# Point mutations in a nanobody designed against a LytTR family protein

The target is a LytTR family DNA-binding domain-containing protein from *Paeniclostridium sordellii*.

Target sequence, possibly a single domain of the protein: MRKVKDKKTKYILGKKDKKIYILDINEVYIFYSENQKVFVETNECKYEVEERLYEIEENLKSTSFVRVSKFAVVNMKKVRNIDMHFNGNLTMNLINNKKENISRRYISKIKDYLNNGGF

Starting nanobody, numbered sequentially rather than by an antibody scheme: QVQLQESGGGLVQAGGSLRLSCAVSGSGFDPLLLDWYRQAPGKQRELVASLIALIIPIYADSVKGRFTITRDNAKNTVYLQMNSLKPEDTAVYYCHAFVSDLSDPDNLYDYWGQGTQVTVSS

Modelled complex:
């Protein structure tokens, strides 16, 4: 993510099984924090990344990636739909069937994404 | 301060239609959700429709295809068009706004209207 930013394609570095993988950001579904580590998921694979979620959010500013909770940055192009629960809680359903809760505190970030044309 | 005023409720026969309006007034806020809830006697209040980020309309399964939420930005008004009404739609309908304070966006508030009665006779 850091030095691979360019005008057309961005890449990130993921770690899995002591190997470094160069991941195409367009293949990424979600970044999330778990047990003080940050992970990235592509279709069926999970990798550890060195960046913190706030750094990922900043580096991917003006892209399809949106911070949706304290624990997650989601690729909006990988969202199938949003479920509404009786109590007003919202869940994003990703194309790979992963579910991610939307924290009300972060709805402003979704609004900003949609107002800017949905990069 | 935000104020919400519902209107358009009433008595209607099953199969009929009603359009609810919610006038949103006040300054110094940025709306994030504009919603309709309803509460029937003896039941918990339930979310009926929401405009997430003022753009994405989402509906409860029980009203999909029958109800439509819309917004008129110029009038600062949210509507709920209710078609093919059923007796089970009888409830008090509440407008709800979830907003951030423009002067301090980390401050988040919920505002509720007084409610408007919708009664659907069989």
């Amino acid at each position: 993510m850091r030095k691979v930013k360019d005008k057309k394609t961005k890449y990130i570095l993921g770690k899995k099984d002591k190997k470094i993988y160069i991941l195409d950001i367009n293949e990424v579904y979600i970044f999330y924090s778990e047990n003080q580590k940050v992970f990235v998921e592509t279709n069926e694979c999970k990798y550890e990344v060195e960046e913190r979620l706030y750094e990922i959010e900043e580096n991917l500013k003006s892209t399809s990636f949106v911070r949706v909770s304290k624990f997650a940055v989601v690729n909006m192009k990988k969202v199938r739909n949003i479920d509404m629960h009786f109590n007003g809680n919202l869940t994003m359903n990703l194309i790979n069937n992963k579910k991610e809760n939307i924290s009300r505190r972060y709805i402003s970030k979704i609004k900003d994404y949609l107002n800017n044309g949905g990069f | 301060q935000v104020q919400l005023q519902e209107s358009g409720g009433g008595l209607v026969q099953a199969g009929g239609s009603l359009r609810l309006s919610c006038a949103v007034s006040g300054s110094g806020f940025d709306p994030l959700l504009l919603d309709w809830y309803r509460q029937a006697p003896g039941k918990q209040r339930e979310l009926v429709a929401s405009l997430i980020a003022l753009i994405i309309p989402i509906y409860a399964d029980s009203v999909k295809g029958r109800f439509t939420i819309t917004r008129d930005n110029a009038k600062n008004t949210v509507y709920l068009q209710m078609n093919s009404l059923k007796p089970e739609d009888t409830a008090v309908y509440y407008c709800h706004a979830f907003v951030s304070d423009l002067s301090d966006p980390d401050n988040l508030y919920d505002y509720w209207g007084q409610g408007t009665q919708v009664t659907v006779s069989s």

All structures and changes in binding described here are computed predictions, not measurements.

## Design 1: Y59K

Binder Y59, in CDR2, only grazes target M84. The predicted result of Y59K is a neutral change. The lysine makes no lasting contact with the target, which suggests that the tyrosine's marginal contact contributes little. The starting nanobody remains the parent, the design to which the next mutation is applied.

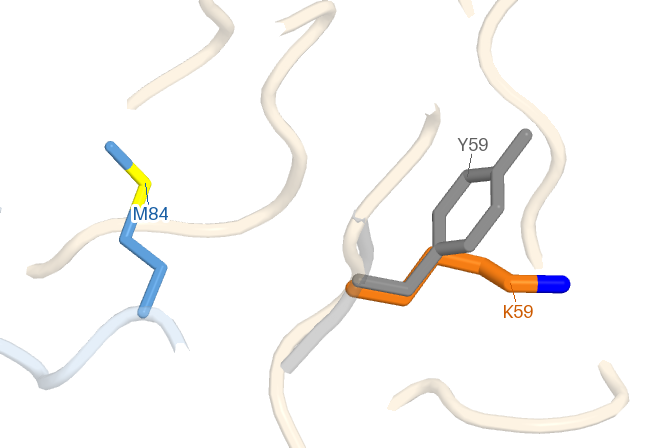
Y59K near target M84, with the old side chain in gray, the new one in orange and target residues in blue. Throughout, dashed lines are the polar contacts of just the one model drawn; the text follows the consensus of the predictions, so the two can differ.

## Design 2: F98M

Binder F98, in CDR3, rests against target R104. The F98M variant is compared with the parent, and its predicted binding is worse. Methionine still reaches R104, but binder L32 loses its contact with target I107. A flat aromatic ring may support the arginine and the surrounding packing better than a flexible chain does. F98 is retained.

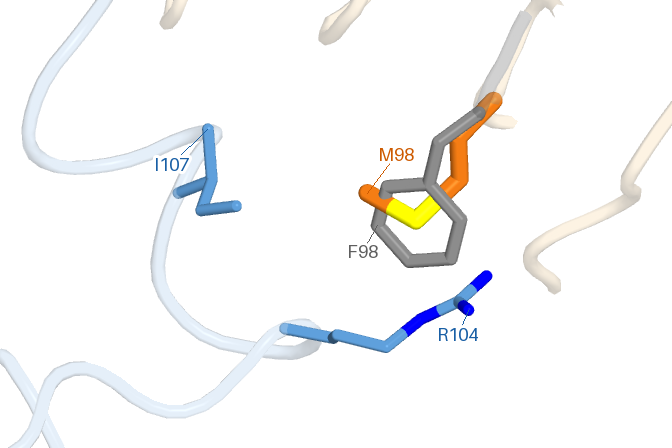
F98M with target R104 and I107.

## Design 3: D106E

Binder D106, in CDR3, lies at the edge of contact with target R105. In our computational screen, D106E is predicted to leave binding about the same. Despite its longer reach, glutamate forms no persistent interaction with the target, so a nearby positive charge is evidently not enough to secure a salt bridge. The parent is unchanged.

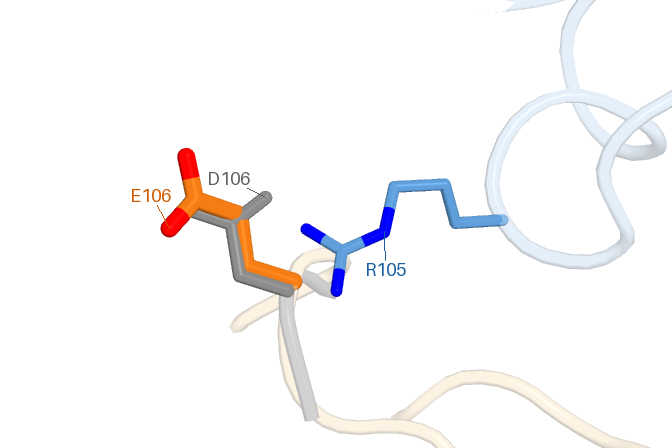
D106E near target R105.

## Design 4: L33F

Binder L33, in CDR1, makes a hydrophobic contact with I107 on a target helix. For L33F, the prediction is a large setback. The variant cannot be placed reliably on the target, so its contacts are unknown. Phenylalanine is also hydrophobic, which points to its larger, rigid ring as the likely difficulty. The mutation is discarded.

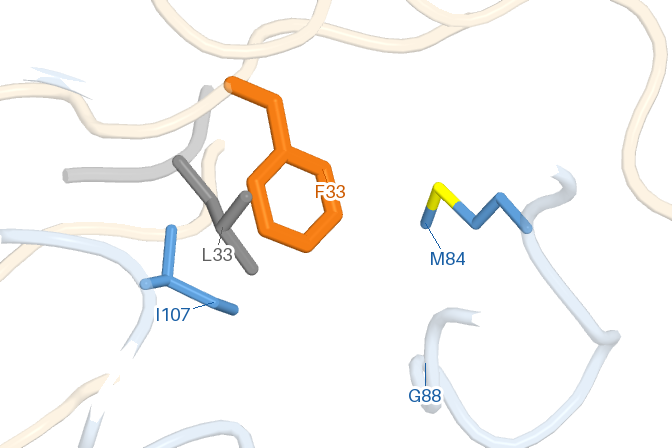
L33F with target M84, G88 and I107.

## Design 5: L33W

The same binder leucine, which touches target I107, is replaced by tryptophan. Set against the parent, L33W is predicted to bind far worse. Again no dependable binding geometry emerges. Together, the two aromatic substitutions suggest that the space beside I107 accommodates a leucine but little more. L33 stays.

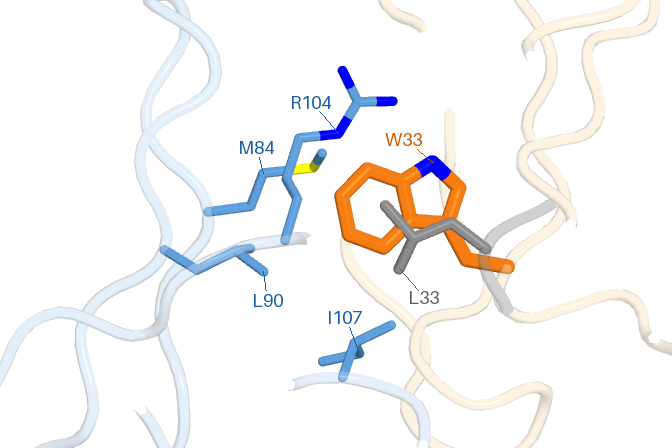
L33W with target M84, L90, R104 and I107.

## Design 6: D30E

Binder D30, in CDR1, forms a salt bridge with target K111. The screen predicts that D30E weakens binding. Glutamate preserves the salt bridge, but the contact between binder L32 and target I107 disappears. Accommodating the extra methylene may shift CDR1 enough to disturb that packing, so length appears to matter as well as charge. D30 is retained.

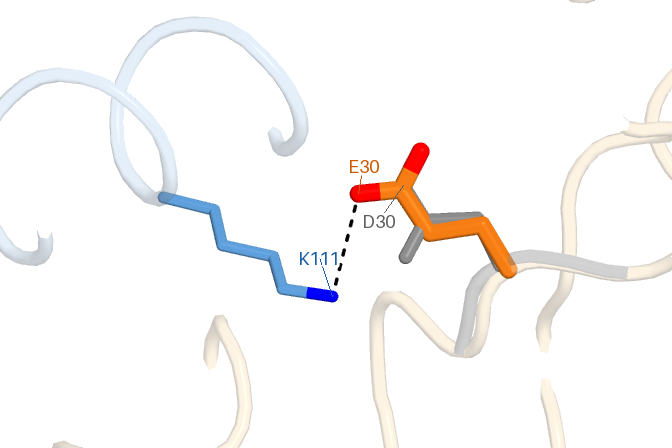
D30E with target K111.

## Design 7: A53W

Binder A53, in CDR2, sets its methyl group against target K111. The computed outcome for A53W is a severe setback. The model finds no convincing arrangement of the complex. Alanine permits a close approach to the target helix, and a bulky indole probably cannot fit in the same space. The mutation is not carried forward.

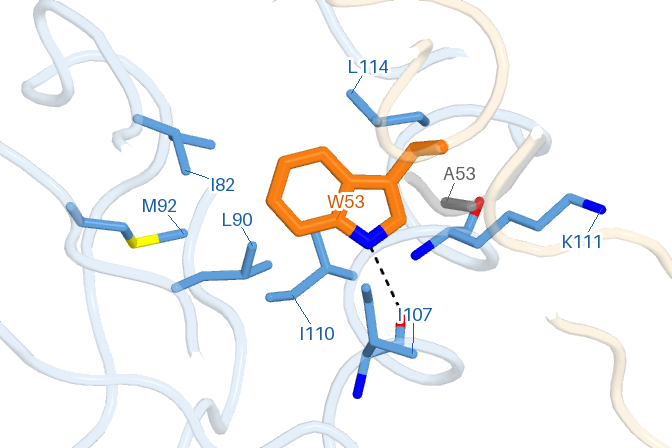
A53W amid target residues including L90, I107, I110, K111 and L114.

## Design 8: D110Q

Binder D110, in CDR3, forms a salt bridge with target R104. When D110Q is compared with the parent, its predicted binding is much worse. The variant's position on the target is uncertain. Glutamine can form hydrogen bonds but is longer and uncharged, and losing the attraction to the arginine is a plausible cause. The parent is kept.

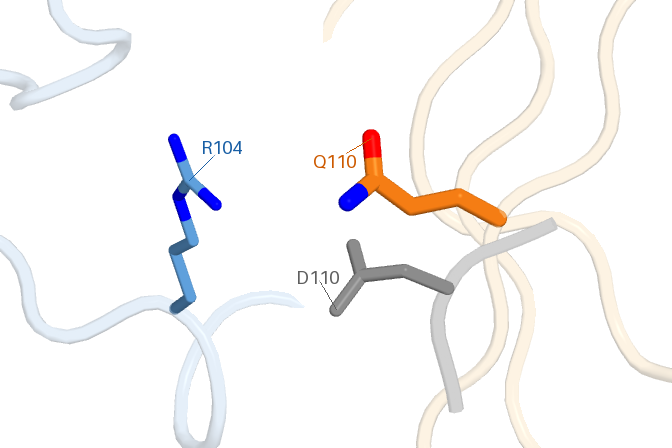
D110Q with target R104.

## Design 9: D110H

Binder D110, the acidic partner of target R104, is now changed to histidine. In the screen, D110H is predicted to weaken binding greatly. This variant also lacks a well-defined placement. Histidine, like glutamine, supplies no negative charge, which supports the inference that R104 needs a carboxylate and that polarity alone is insufficient. D110 stays.

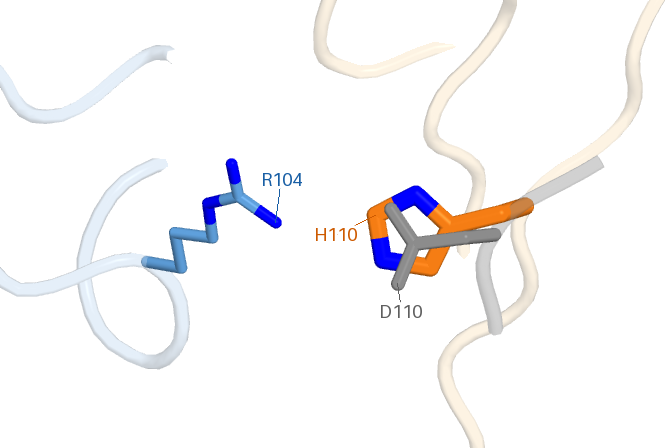
D110H with target R104.

## Design 10: P31D

Binder P31, in CDR1, hydrogen-bonds to target K111 through its backbone. The prediction for P31D is a major setback. No trustworthy model of the complex results, although an acid near a lysine might seem favorable. The proline ring restricts backbone rotation and may hold CDR1 in the shape that this hydrogen bond requires. P31 is retained.

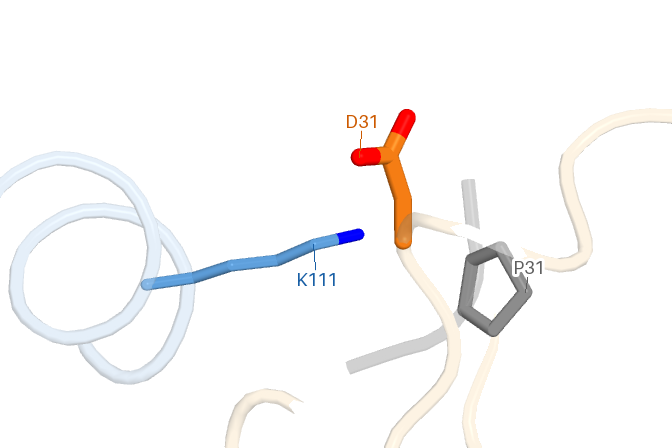
P31D near target K111, with the variant laid onto the parent's pose.

## Design 11: L32T

Binder L32, in CDR1, lies against target I107 and S108. Relative to the parent, L32T is predicted to bind far worse. The variant does not settle into a reliable position. Threonine is shorter, more polar and branched close to the backbone, so it probably cannot reproduce leucine's fit against this helix. The mutation is discarded.

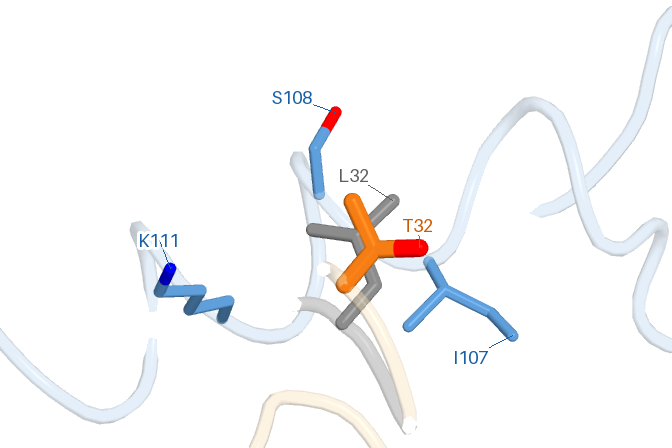
L32T with target I107, S108 and K111.

## Design 12: I52L

Binder I52, in CDR2, contacts L90 on a target strand. Our screen predicts that I52L strengthens binding. Leucine keeps the L90 contact and also reaches target I107, linking strand and helix. Elsewhere, binder L47 gains a contact with target G88, and binder I58 gains contacts with target I82 and L90.

The two isomers have similar volume and hydrophobicity, so shape is the likely explanation. Moving the branch one carbon farther from the backbone may let this whole face of the nanobody seat more closely. The I52L variant becomes the parent.

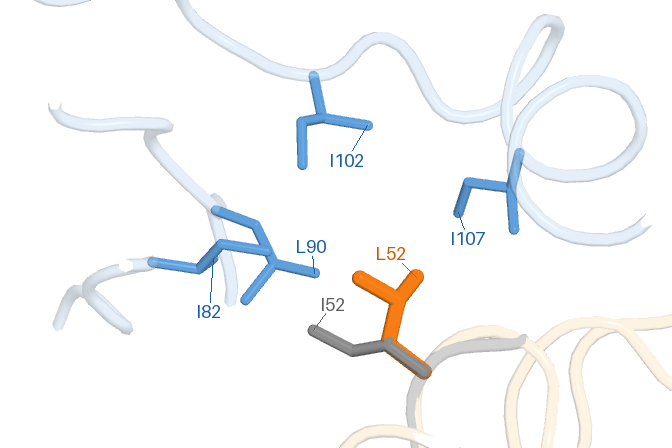
I52L with target I82, L90, I102 and I107.

## Design 13: L52R

In the new parent, binder L52 touches target L90 and I107. The predicted result of L52R is a large setback. No credible bound arrangement is obtained. Arginine would put a long, charged side chain among nonpolar residues, where it would probably lose hydration without finding a compensating partner. L52 is retained.

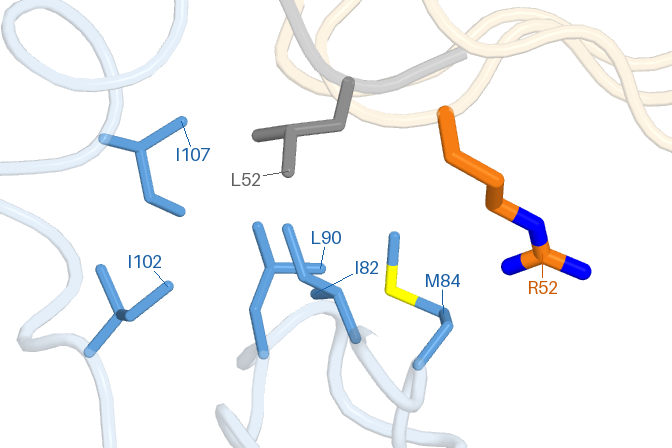
L52R with target I82, M84, L90, I102 and I107.

## Design 14: P31G

Binder P31, whose backbone hydrogen-bonds to target K111, is replaced by glycine. Against the I52L parent, the variant's computed binding is far worse. Its placement on the target is unresolved. Glycine adds neither bulk nor charge, so the feature it shares with the earlier aspartate, loss of the constraining ring, is the simplest explanation for both results. P31 stays.

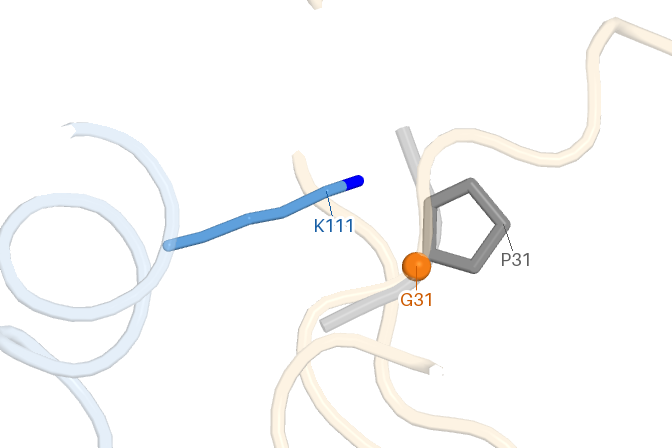
P31G near target K111, with the variant laid onto the parent's pose.

## Design 15: L32W

Binder L32, which contacts target I107 and S108, is enlarged to tryptophan. In the screen, L32W is predicted to weaken binding sharply. The model cannot position the variant with any certainty. With both a smaller polar residue and a larger aromatic one faring badly, this site appears to need a nonpolar side chain of about leucine's size. The parent is unchanged.

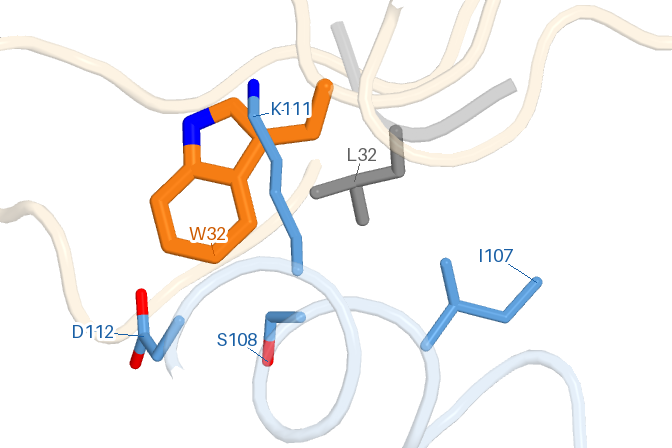
L32W with target I107, S108, K111 and D112.

## Design 16: D110T

Threonine replaces binder D110, the residue that pairs with target R104. The computed outcome for D110T is a setback. Threonine makes no stable target contact, and binder F98 loses a contact with target I107 that is present in the parent.

All three replacements of D110 remove the negative charge, the likely common cause of their weaker predicted binding. The penalty here is milder than for glutamine or histidine, but the parent also differs, so the difference cannot be assigned to threonine alone. D110 is retained.

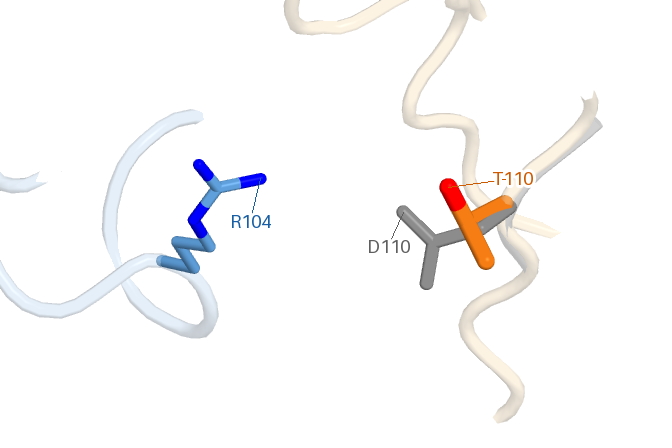
D110T with target R104.

## Design 17: D101S

Binder D101, in CDR3, has no consistent contact with the target. Compared with the parent, D101S is predicted to bind about equally well. Serine likewise stays clear of the target. The contrast with D110 suggests that the value of a CDR3 acid depends on a specific pairing more than on its contribution to overall charge. The mutation is not adopted.

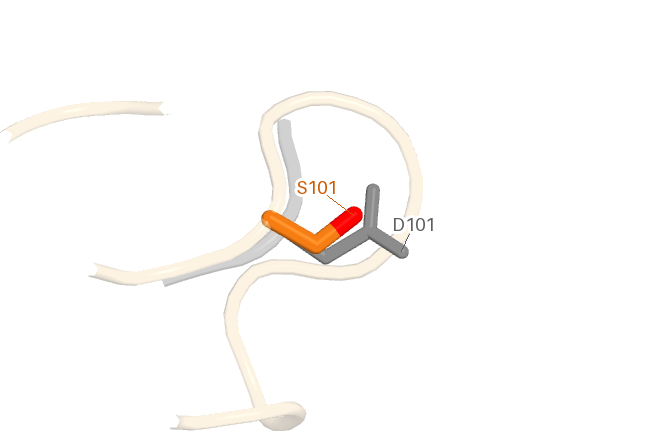
D101S, with no target residue close enough to be drawn.

## Design 18: I58L

Binder I58, in CDR2, lies against target I82, M84 and L90. Our screen predicts that I58L strengthens binding. Leucine keeps the contacts with I82 and M84 but loses the one with L90, and binder F98 no longer touches target I107.

These contact changes do not explain the gain. Leucine may fit the strand surface with less strain, but that remains conjecture. The mutation is carried forward alongside I52L.

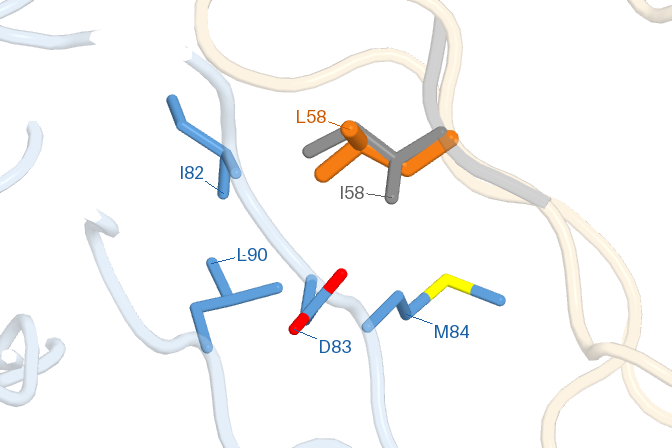
I58L with target I82, D83, M84 and L90.

## Final design: I52L/I58L

The best design overall carries two isoleucine-to-leucine mutations in CDR2. It is predicted to bind far better than the starting nanobody, although confidence in the modelled interface is only moderate.

Final sequence: QVQLQESGGGLVQAGGSLRLSCAVSGSGFDPLLLDWYRQAPGKQRELVASLLALIIPLYADSVKGRFTITRDNAKNTVYLQMNSLKPEDTAVYYCHAFVSDLSDPDNLYDYWGQGTQVTVSS

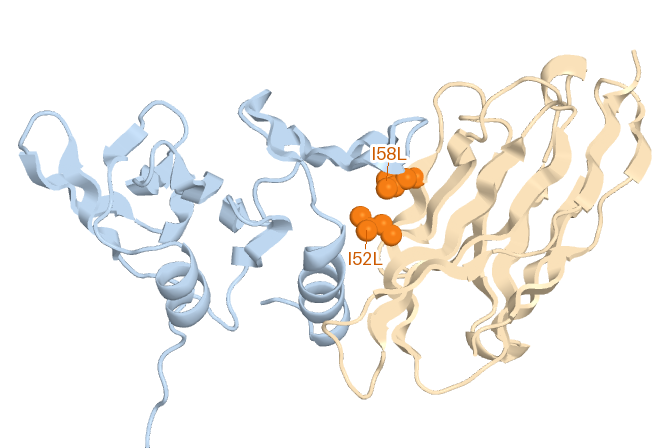
The final complex, with the target in pale blue, the binder in pale orange and the I52L/I58L side chains as orange spheres.

## What the target wants from a binder

The predictions favor closely fitted aliphatic side chains on the hydrophobic surface formed by target I82, M84, L90 and I107. Binder L52 spans L90 and I107, L58 covers I82 and M84, and L32 and L33 meet I107 from CDR1. Leucine is preferred to isoleucine at binder positions 52 and 58, and to the alternatives tried at 32 and 33.

Two basic target residues call for acidic partners. Target R104 pairs with binder D110 and also contacts binder F98, where the aromatic ring is favored over methionine. Target K111 pairs with binder D30, where aspartate is favored over glutamate. The predictions also favor keeping the constrained P31 and the small A53 beside this lysine.

Other contacts in the final model are not tested by mutation. Binder L47, in the framework, touches target M84 and G88 and forms a backbone-to-backbone hydrogen bond with target F86. Binder L54 contacts target K111, binder I55 and I56 contact target L114, and binder L108 contacts target R105.

The predictions argue against bulky aromatics at binder positions 32, 33 and 53, a small polar residue at 32, arginine at 52, and loss of either the proline at 31 or the negative charge at 110. The mutations tried at positions 59, 101 and 106, which have little or no contact with the target, leave predicted binding about the same. The predicted gains come from adjusting the shape of hydrophobic side chains already in the interface while preserving both salt bridges.